Student: What is the target, and where does the binder sit on it?

Tutor: It is a bacterial toxin of the BrnT family. The binder, a 118-residue nanobody, is modelled along one of its strands and against a nearby helix. All structures and outcomes here are computed rather than measured, with each effect coming from a comparison of predicted interfaces.

Student: The target sequence is: MESIWDEQKNMSNKAKHGVSFETAALVFDDPLHLSMLDRIEGGEERWQTMGMVGNVVVLLVAHTFIEDDGEEVARIISARKATRKERKCYEQGHKETGR

The starting nanobody, numbered sequentially rather than by an antibody scheme, is: QVQLVESGGGLVQPGGSLRLSCAASGFTFRDYSMIWVRQAPGKGPEWIAYITVDDYTFRDDSTKGRFTISRDNAKNTLYLQMTSLKPEDTALYYCARFSFDFDDIEYRGPGTQVTVSS

Predicted structure:
């Protein structure tokens, strides 16, 4: 998965959360990553992806998908370390239908 | 204006079951992730379970699979099915619209009281 971002947002995200978007993009390399549709606003889908980076930390990455030359690319908006509860959800690997 | 109204709480004996409902209005319900939160007397709020737009669900270990979140987009209603209730589940339960970006509750309902007592 290729990723793009606004460099000013990358710098502010590093200052606020201690996570660069270069590091955040590595969540897509985790074969066990979980991508979830958080919301739809103005026709735009906002996604959250959880993934393990460096075998030590689970990140939560907010992104959209955009099309670039016929391919889907993740546009990273923000990134942070998963909370303890979110990490447990990742470790359980659960996807449950809420029907 | 966004409104969330919970119902289905009450007094129940240990081991019992309840289904909580949350009626949503004032926004396009199907387009947002939703969460159930509880708050027991003297404690801070406790995240219970949430459900995404594409029906991923997450739940806290403390319920150990006894609570199931679901939604019915045709009825603009969020549900929490609770089973094997214990006295420690006694709390005010409320639904909310949740923002993952800010790890924060955007809107919440007033809640419905669940009391588990013999």
């Amino acid at each position: 998965m290729e990723s793009i971002w606004d460099e000013q947002k990358n710098m502010s995200n590093k200052a606020k959360h201690g996570v660069s978007f270069e590091t955040a993009a590595l969540v897509f390399d985790d074969p066990l990553h979980l991508s979830m549709l958080d919301r739809i606003e103005g026709g735009e889908e906002r996604w959250q992806t959880m993934g393990m980076v460096g075998n030590v930390v689970v990140l939560l990455v907010a992104h959209t998908f955009i099309e670039d030359d016929g391919e889907e690319v993740a546009r990273i908006i923000s990134a942070r370390k998963a909370t303890r509860k979110e990490r447990k959800c990742y470790e359980q690997g659960h996807k449950e239908t809420g029907r | 204006q966004v409104q969330l109204v919970e119902s289905g709480g009450g007094l129940v004996q240990p081991g019992g079951s309840l289904r909580l409902s949350c009626a949503a209005s004032g926004f396009t319900f199907r387009d947002y992730s939703m969460i159930w939160v509880r708050q027991a007397p003297g404690k801070g709020p406790e995240w219970i379970a949430y459900i995404t737009v594409d029906d991923y669900t997450f739940r806290d270990d403390s319920t150990k699979g006894r609570f199931t979140i679901s939604r019915d987009n045709a009825k603009n209603t969020l549900y929490l099915q609770m089973t094997s209730l214990k006295p420690e589940d006694t709390a005010l339960y409320y639904c909310a619209r949740f923002s993952f970006d800010f790890d924060d509750i955007e809107y919440r309902g007033p809640g419905t009281q669940v009391t588990v007592s013999s």

How do they meet?

Tutor: The binder's CDR1 and CDR2 loops follow the target strand from Met36 to Glu41, which begins with nonpolar side chains and turns largely charged. CDR3 lies near target Arg39, Arg46 and Gln48, while the framework meets the helix at target Lys85 and Lys88.

Student: With the starting design as the running best, what does Ile51Val in CDR2 do?

Tutor: It is predicted to be harmless, leaving things about level, and is not kept. Neither side chain makes a lasting contact with the target, which may be why losing one carbon matters little. Binder Phe100 picks up a contact with target Leu60, without clear benefit.

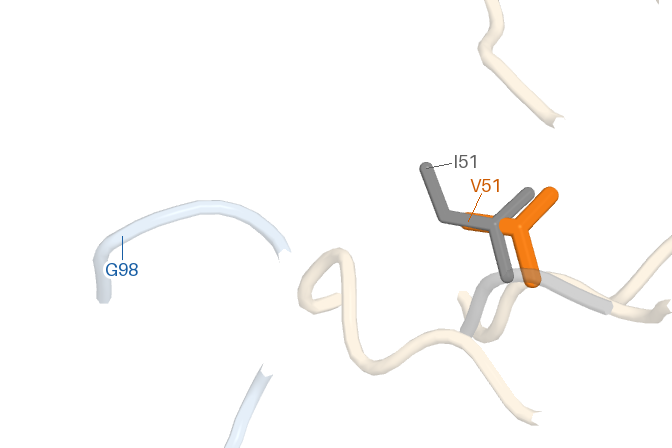
Binder Ile51Val near target Gly98, with the old side chain gray, the new one orange and target residues blue. In every panel, a dashed line is a polar contact in that particular model; a bond that most other predictions lack is treated as absent in the text.

Student: What about Tyr32Ala in CDR1 with Val53Ser in CDR2?

Tutor: The pair is predicted to be very harmful, and the mutant cannot be placed reliably. In the running best, binder Tyr32 lies against target Arg39 and Glu41 and hydrogen-bonds to the latter. Binder Val53 rests on target Leu37, their backbones hydrogen-bonded. Both mutations remove packing surface, so either could be responsible.

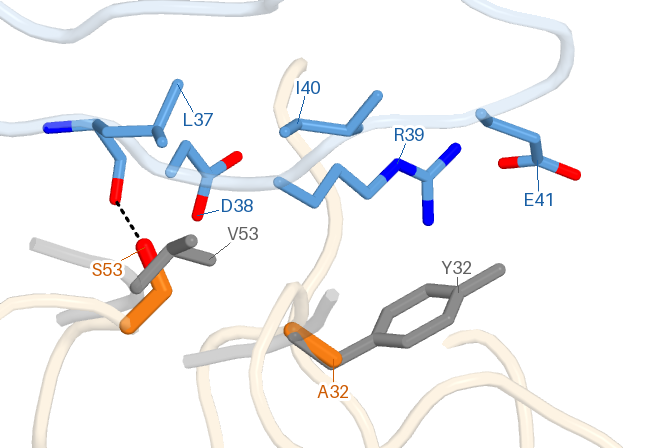
Binder Val53Ser and Tyr32Ala beside target residues Leu37 to Glu41.

Student: And Val53His with Thr57Lys, both in CDR2?

Tutor: Very harmful, by the prediction, with no dependable binding arrangement. A polar ring may fit poorly where valine meets the nonpolar target Leu37. Binder Thr57 only grazes target Thr97 and Gly98, but its change to lysine could also contribute.

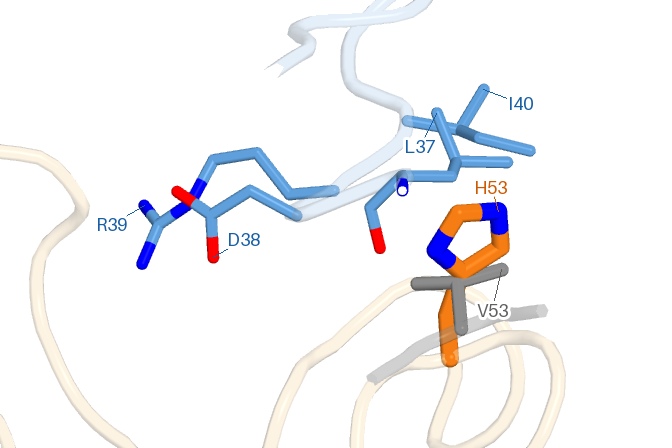
Binder Val53His, overlaid on the running best's pose, with target residues Leu37 to Ile40.

Student: Suppose the same positions take Val53Glu and Thr57Leu.

Tutor: That too is predicted to be very harmful. The mutant's position is uncertain, so its contacts cannot be read. Burying a charge against target Leu37 would probably be costly, although the effect of the new leucine is not separated out.

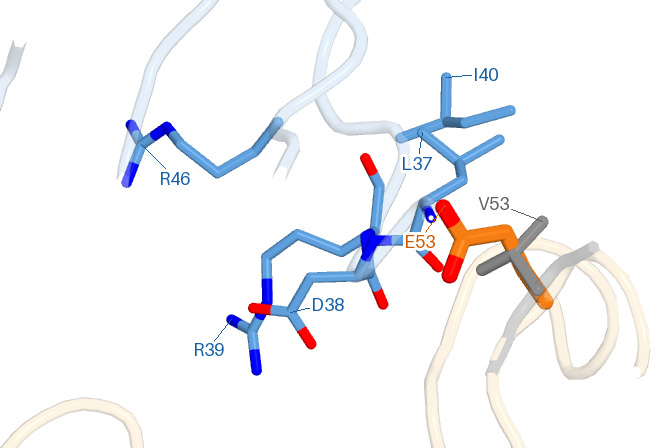
Binder Val53Glu, overlaid on the running best's pose, with target Leu37 to Ile40 and Arg46.

Student: How do Asp54Tyr and Phe58Val fare together in CDR2?

Tutor: They come out as very harmful, leaving no trustworthy model of the complex. Binder Asp54 normally touches target Met36 and Leu37 and hydrogen-bonds to the Leu37 backbone. Binder Phe58 covers target Met36, Met50 and Cys89. Tyrosine may crowd the strand, while valine may be too short for that sulfur-rich, nonpolar patch.

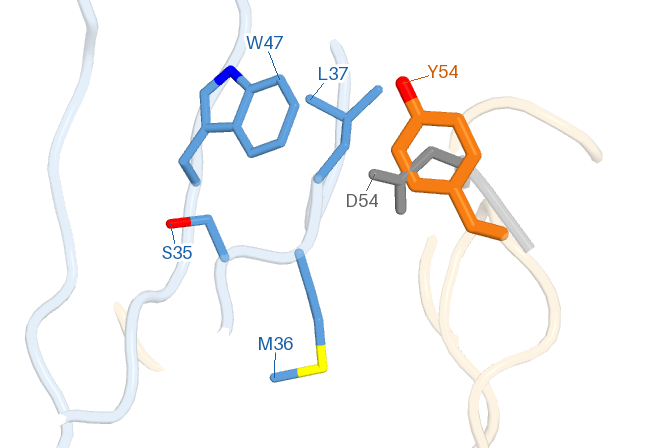
Binder Asp54Tyr with target Ser35, Met36, Leu37 and Trp47.

Student: What does Thr52Ile, also in CDR2, do alone?

Tutor: This single mutation is predicted to be very harmful, and the binder has no settled placement. Binder Thr52 sits against target Met36, which might seem to welcome isoleucine. The result suggests that the position needs threonine's smaller size or its hydroxyl.

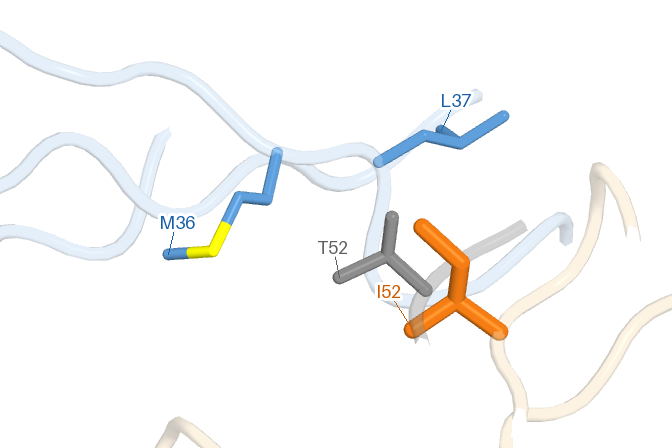
Binder Thr52Ile beside target Met36 and Leu37.

Student: What happens with Val53Leu and Asp55Asn in that loop?

Tutor: The mutant is predicted to be harmful. Leucine spreads over target Leu37 to Ile40, but valine's backbone hydrogen bond is gone, and binder Asp54 loses both its bond and its packing with target Leu37. Binder position 55 gives up a faint touch on the target's tail. The longer leucine may push the backbones apart, though it is not tested alone.

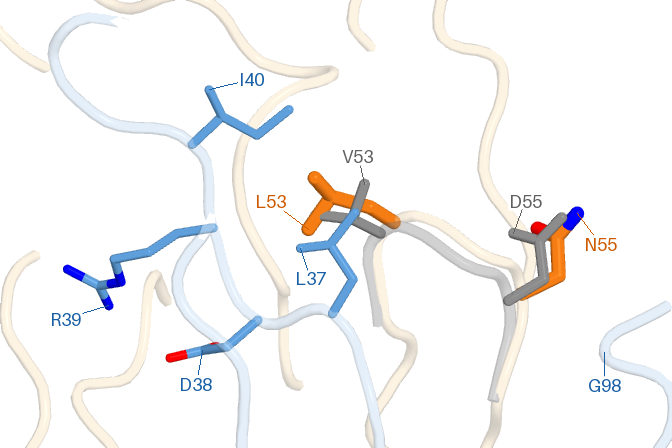
Binder Val53Leu and Asp55Asn with target Leu37 to Ile40 and Gly98.

Student: And Ser33Asp in CDR1, combined with Asp55Gly?

Tutor: Together they are predicted to be very harmful, with no reliable docking. Binder Ser33 hydrogen-bonds to both the backbone and the side chain of target Asp38, so aspartate there would probably set two negative charges face to face. Glycine may also loosen CDR2.

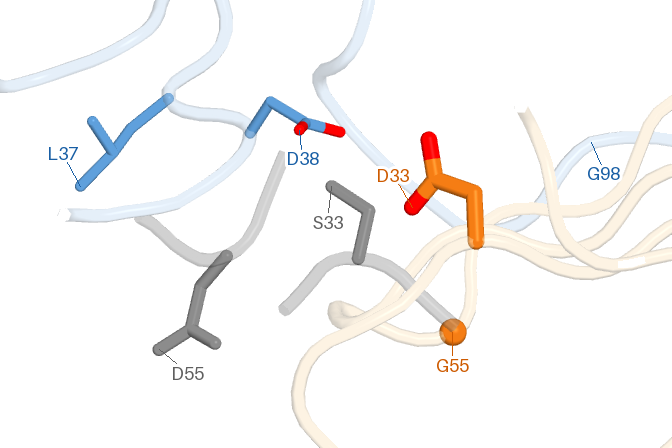
Binder Ser33Asp and Asp55Gly with target Leu37, Asp38 and Gly98.

Student: How about Ile51Ser with Val53Ile?

Tutor: The predicted effect is very harmful, and the contacts do not explain it. Binder Ile53 keeps the backbone bond to target Leu37 and touches Leu37 through Arg39, while binder Asp54 gains a salt bridge to target Lys95. Binder position 51 still has no stable target contact. Serine there might weaken the loop's internal support, but that is a guess.

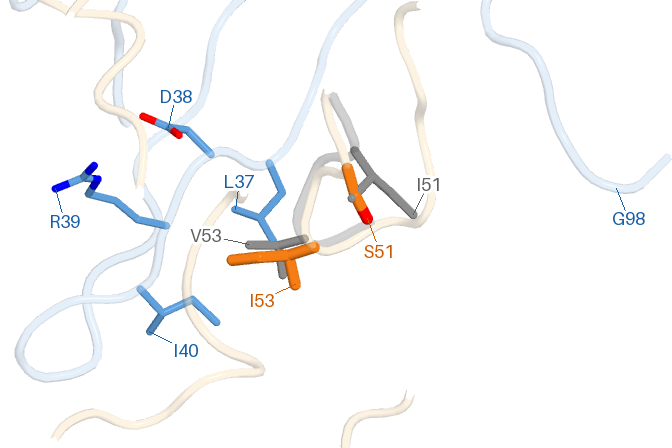
Binder Val53Ile and Ile51Ser with target Leu37 to Ile40 and Gly98.

Student: What does Phe58Lys do by itself?

Tutor: It is predicted to be very harmful, and no convincing complex emerges. The aromatic ring suits target Met36, Met50 and Cys89. Lysine lacks that broad face and brings a charge that the patch probably cannot accommodate.

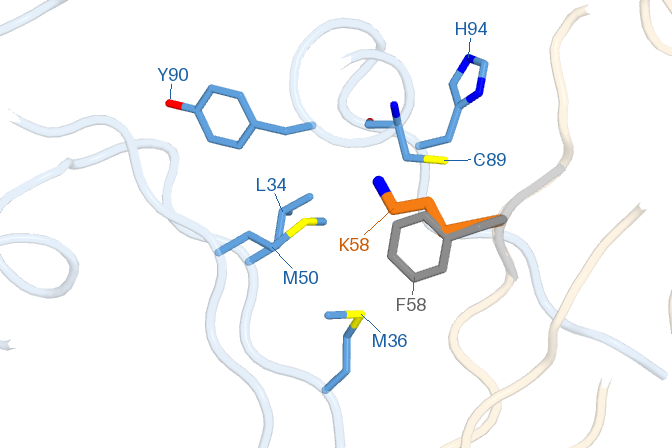
Binder Phe58Lys, overlaid on the running best's pose, with target residues including Met36, Met50 and Cys89.

Student: And Tyr56Trp, nearby in CDR2?

Tutor: This one is predicted to be harmless but no real gain, so tyrosine stays. Tryptophan preserves the contact with target Met36 and extends to target Leu34 and Arg99. There seems to be room for a larger ring, without a reward for filling it.

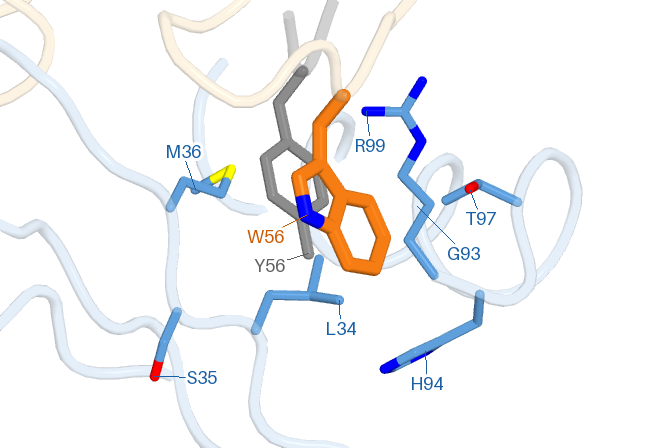
Binder Tyr56Trp with target residues including Leu34, Met36 and Arg99.

Student: What is the outcome for Asp54Ser alone?

Tutor: Very harmful, according to the prediction. Serine only brushes target Leu37, giving up the backbone hydrogen bond there and the contact with target Met36. Binder Ser33 also loses its bond to the side chain of target Asp38, suggesting that aspartate helps align the binder along the strand.

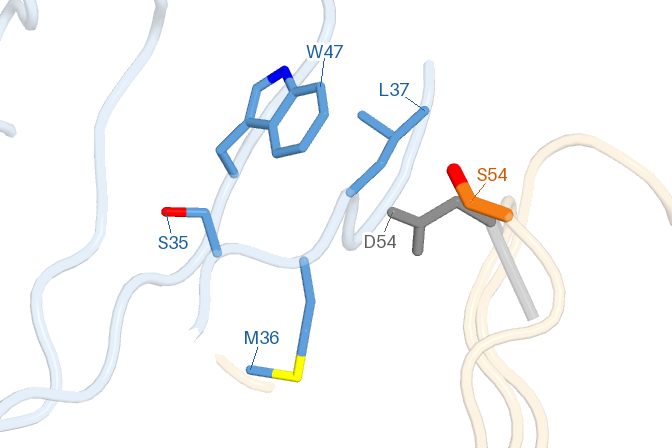
Binder Asp54Ser with target Ser35, Met36, Leu37 and Trp47.

Student: What if Tyr32Ala is paired with Tyr56Arg?

Tutor: That combination is predicted to be very harmful. Alanine loses the contacts with target Arg39 and Glu41 and scarcely reaches target Asp38, while arginine merely skims target Leu34 to Met36. Hydrogen bonds from binder Ser33 to target Asp38 and from binder Phe98 to target Arg39 also disappear. Losing either ring could unsettle the fit.

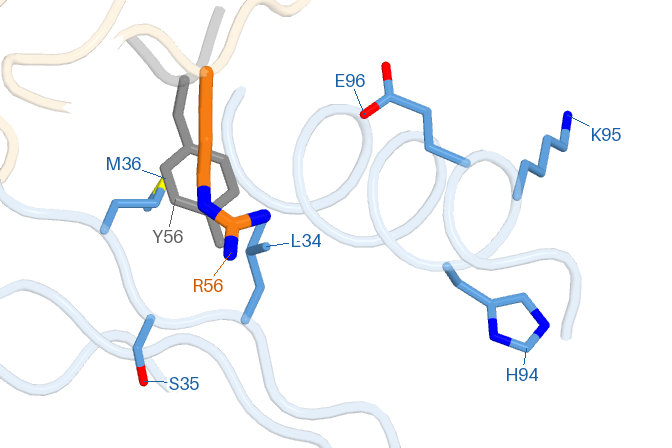
Binder Tyr56Arg with target Leu34 to Met36 and His94 to Glu96.

Student: How does Ser99Gly in CDR3 fare?

Tutor: It is predicted to be helpful, and the mutant becomes the running best. Both serine and glycine only graze target Arg39, so the changes lie elsewhere. Binder Ser33 adds a hydrogen bond to the target Leu37 backbone and packs against target Asp38. Binder Glu46 gains a salt bridge to target Lys85, and binder Asp103 is no longer close to the like charge of target Glu86. Glycine's flexibility may let the binder settle more comfortably.

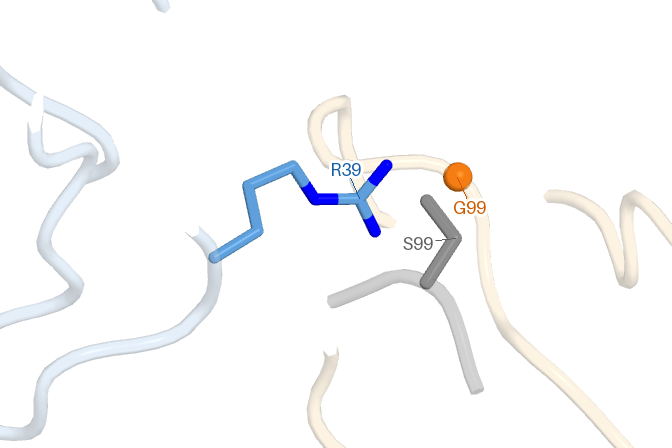
Binder Ser99Gly beside target Arg39.

Student: With Gly99 carried forward, what do Tyr50Arg and Thr57His in CDR2 do?

Tutor: The pair is predicted to be helpful, and both join the running best. Where binder Tyr50 hydrogen-bonds to target Asp38, arginine forms a salt bridge and also bonds to target Gln48. Binder Thr57, which in the Gly99 design hydrogen-bonds to target Glu96, gives way to a histidine that lies against target Gly98 and Arg99 and bonds to the latter's backbone. Binder Asp54, Tyr56 and Phe58 gain packing with target Met36, His94 and Met50, respectively. Charge pairing is a plausible reason, but neither mutation can take the credit alone.

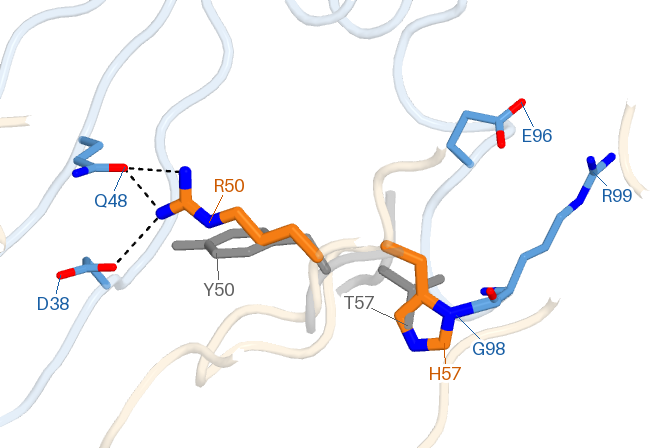
Binder Thr57His and Tyr50Arg with target Asp38, Gln48, Glu96, Gly98 and Arg99.

Student: On that background, what about Tyr32Asp with Ser33Arg?

Tutor: They are predicted to be very harmful, leaving the binder's placement unresolved. Aspartate removes the ring lying on target Arg39 and Glu41 and may repel that glutamate. Arginine could in principle pair with target Asp38, but it is probably too bulky where serine bonds so closely to the strand.

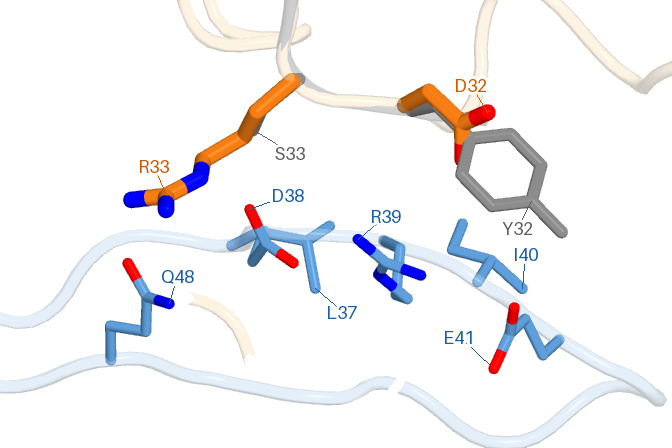
Binder Ser33Arg and Tyr32Asp, overlaid on the running best's pose, with target Leu37 to Glu41 and Gln48.

Student: Which design is best overall?

Tutor: The one carrying Tyr50Arg, Thr57His and Ser99Gly. It is predicted to be far better than the start, with a confidently modelled interface. Its sequence is: QVQLVESGGGLVQPGGSLRLSCAASGFTFRDYSMIWVRQAPGKGPEWIARITVDDYHFRDDSTKGRFTISRDNAKNTLYLQMTSLKPEDTALYYCARFGFDFDDIEYRGPGTQVTVSS

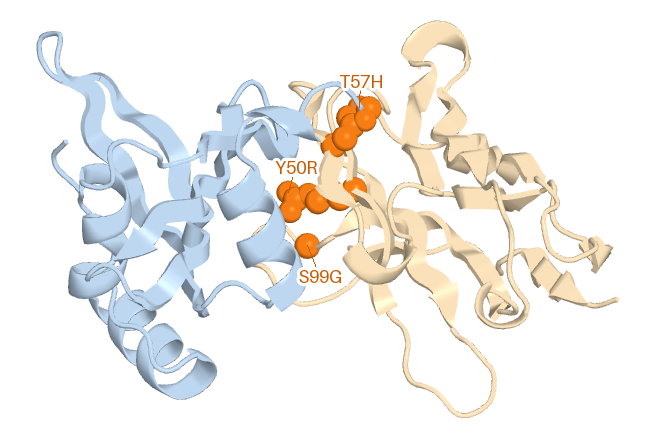
The final complex, with the target pale blue, the binder pale orange and the mutations Tyr50Arg, Thr57His and Ser99Gly as orange spheres.

Student: So what does this target want from a binder?

Tutor: The predictions favor close backbone pairing with its strand, through binder Asp31, Ser33 and Val53. Around that, they favor an aromatic at binder position 32, a small hydrogen-bonding residue at 33, and compact Thr52, Val53 and Asp54. Rings at binder positions 56 and 58 suit the nonpolar surface around target Met36, with either tyrosine or tryptophan serving at 56.

They also favor binder Arg50 facing target Asp38, together with binder His57 at the target's tail, and glycine at 99. In the final model, binder Phe100 and Phe102 cover the target's sheet around Gln48 and Ala62, acidic binder residues pair with target Lys16, Arg39, Lys85 and Lys88, and binder Arg59 pairs with target Glu96, though no mutant tests these directly.

The predictions argue against isoleucine at binder position 52, serine at 54 and lysine at 58. Less certainly, because those mutations come in pairs, they also argue against removing the ring at 32, putting a charge at 33 or replacing Val53, even with a residue that touches more of the target.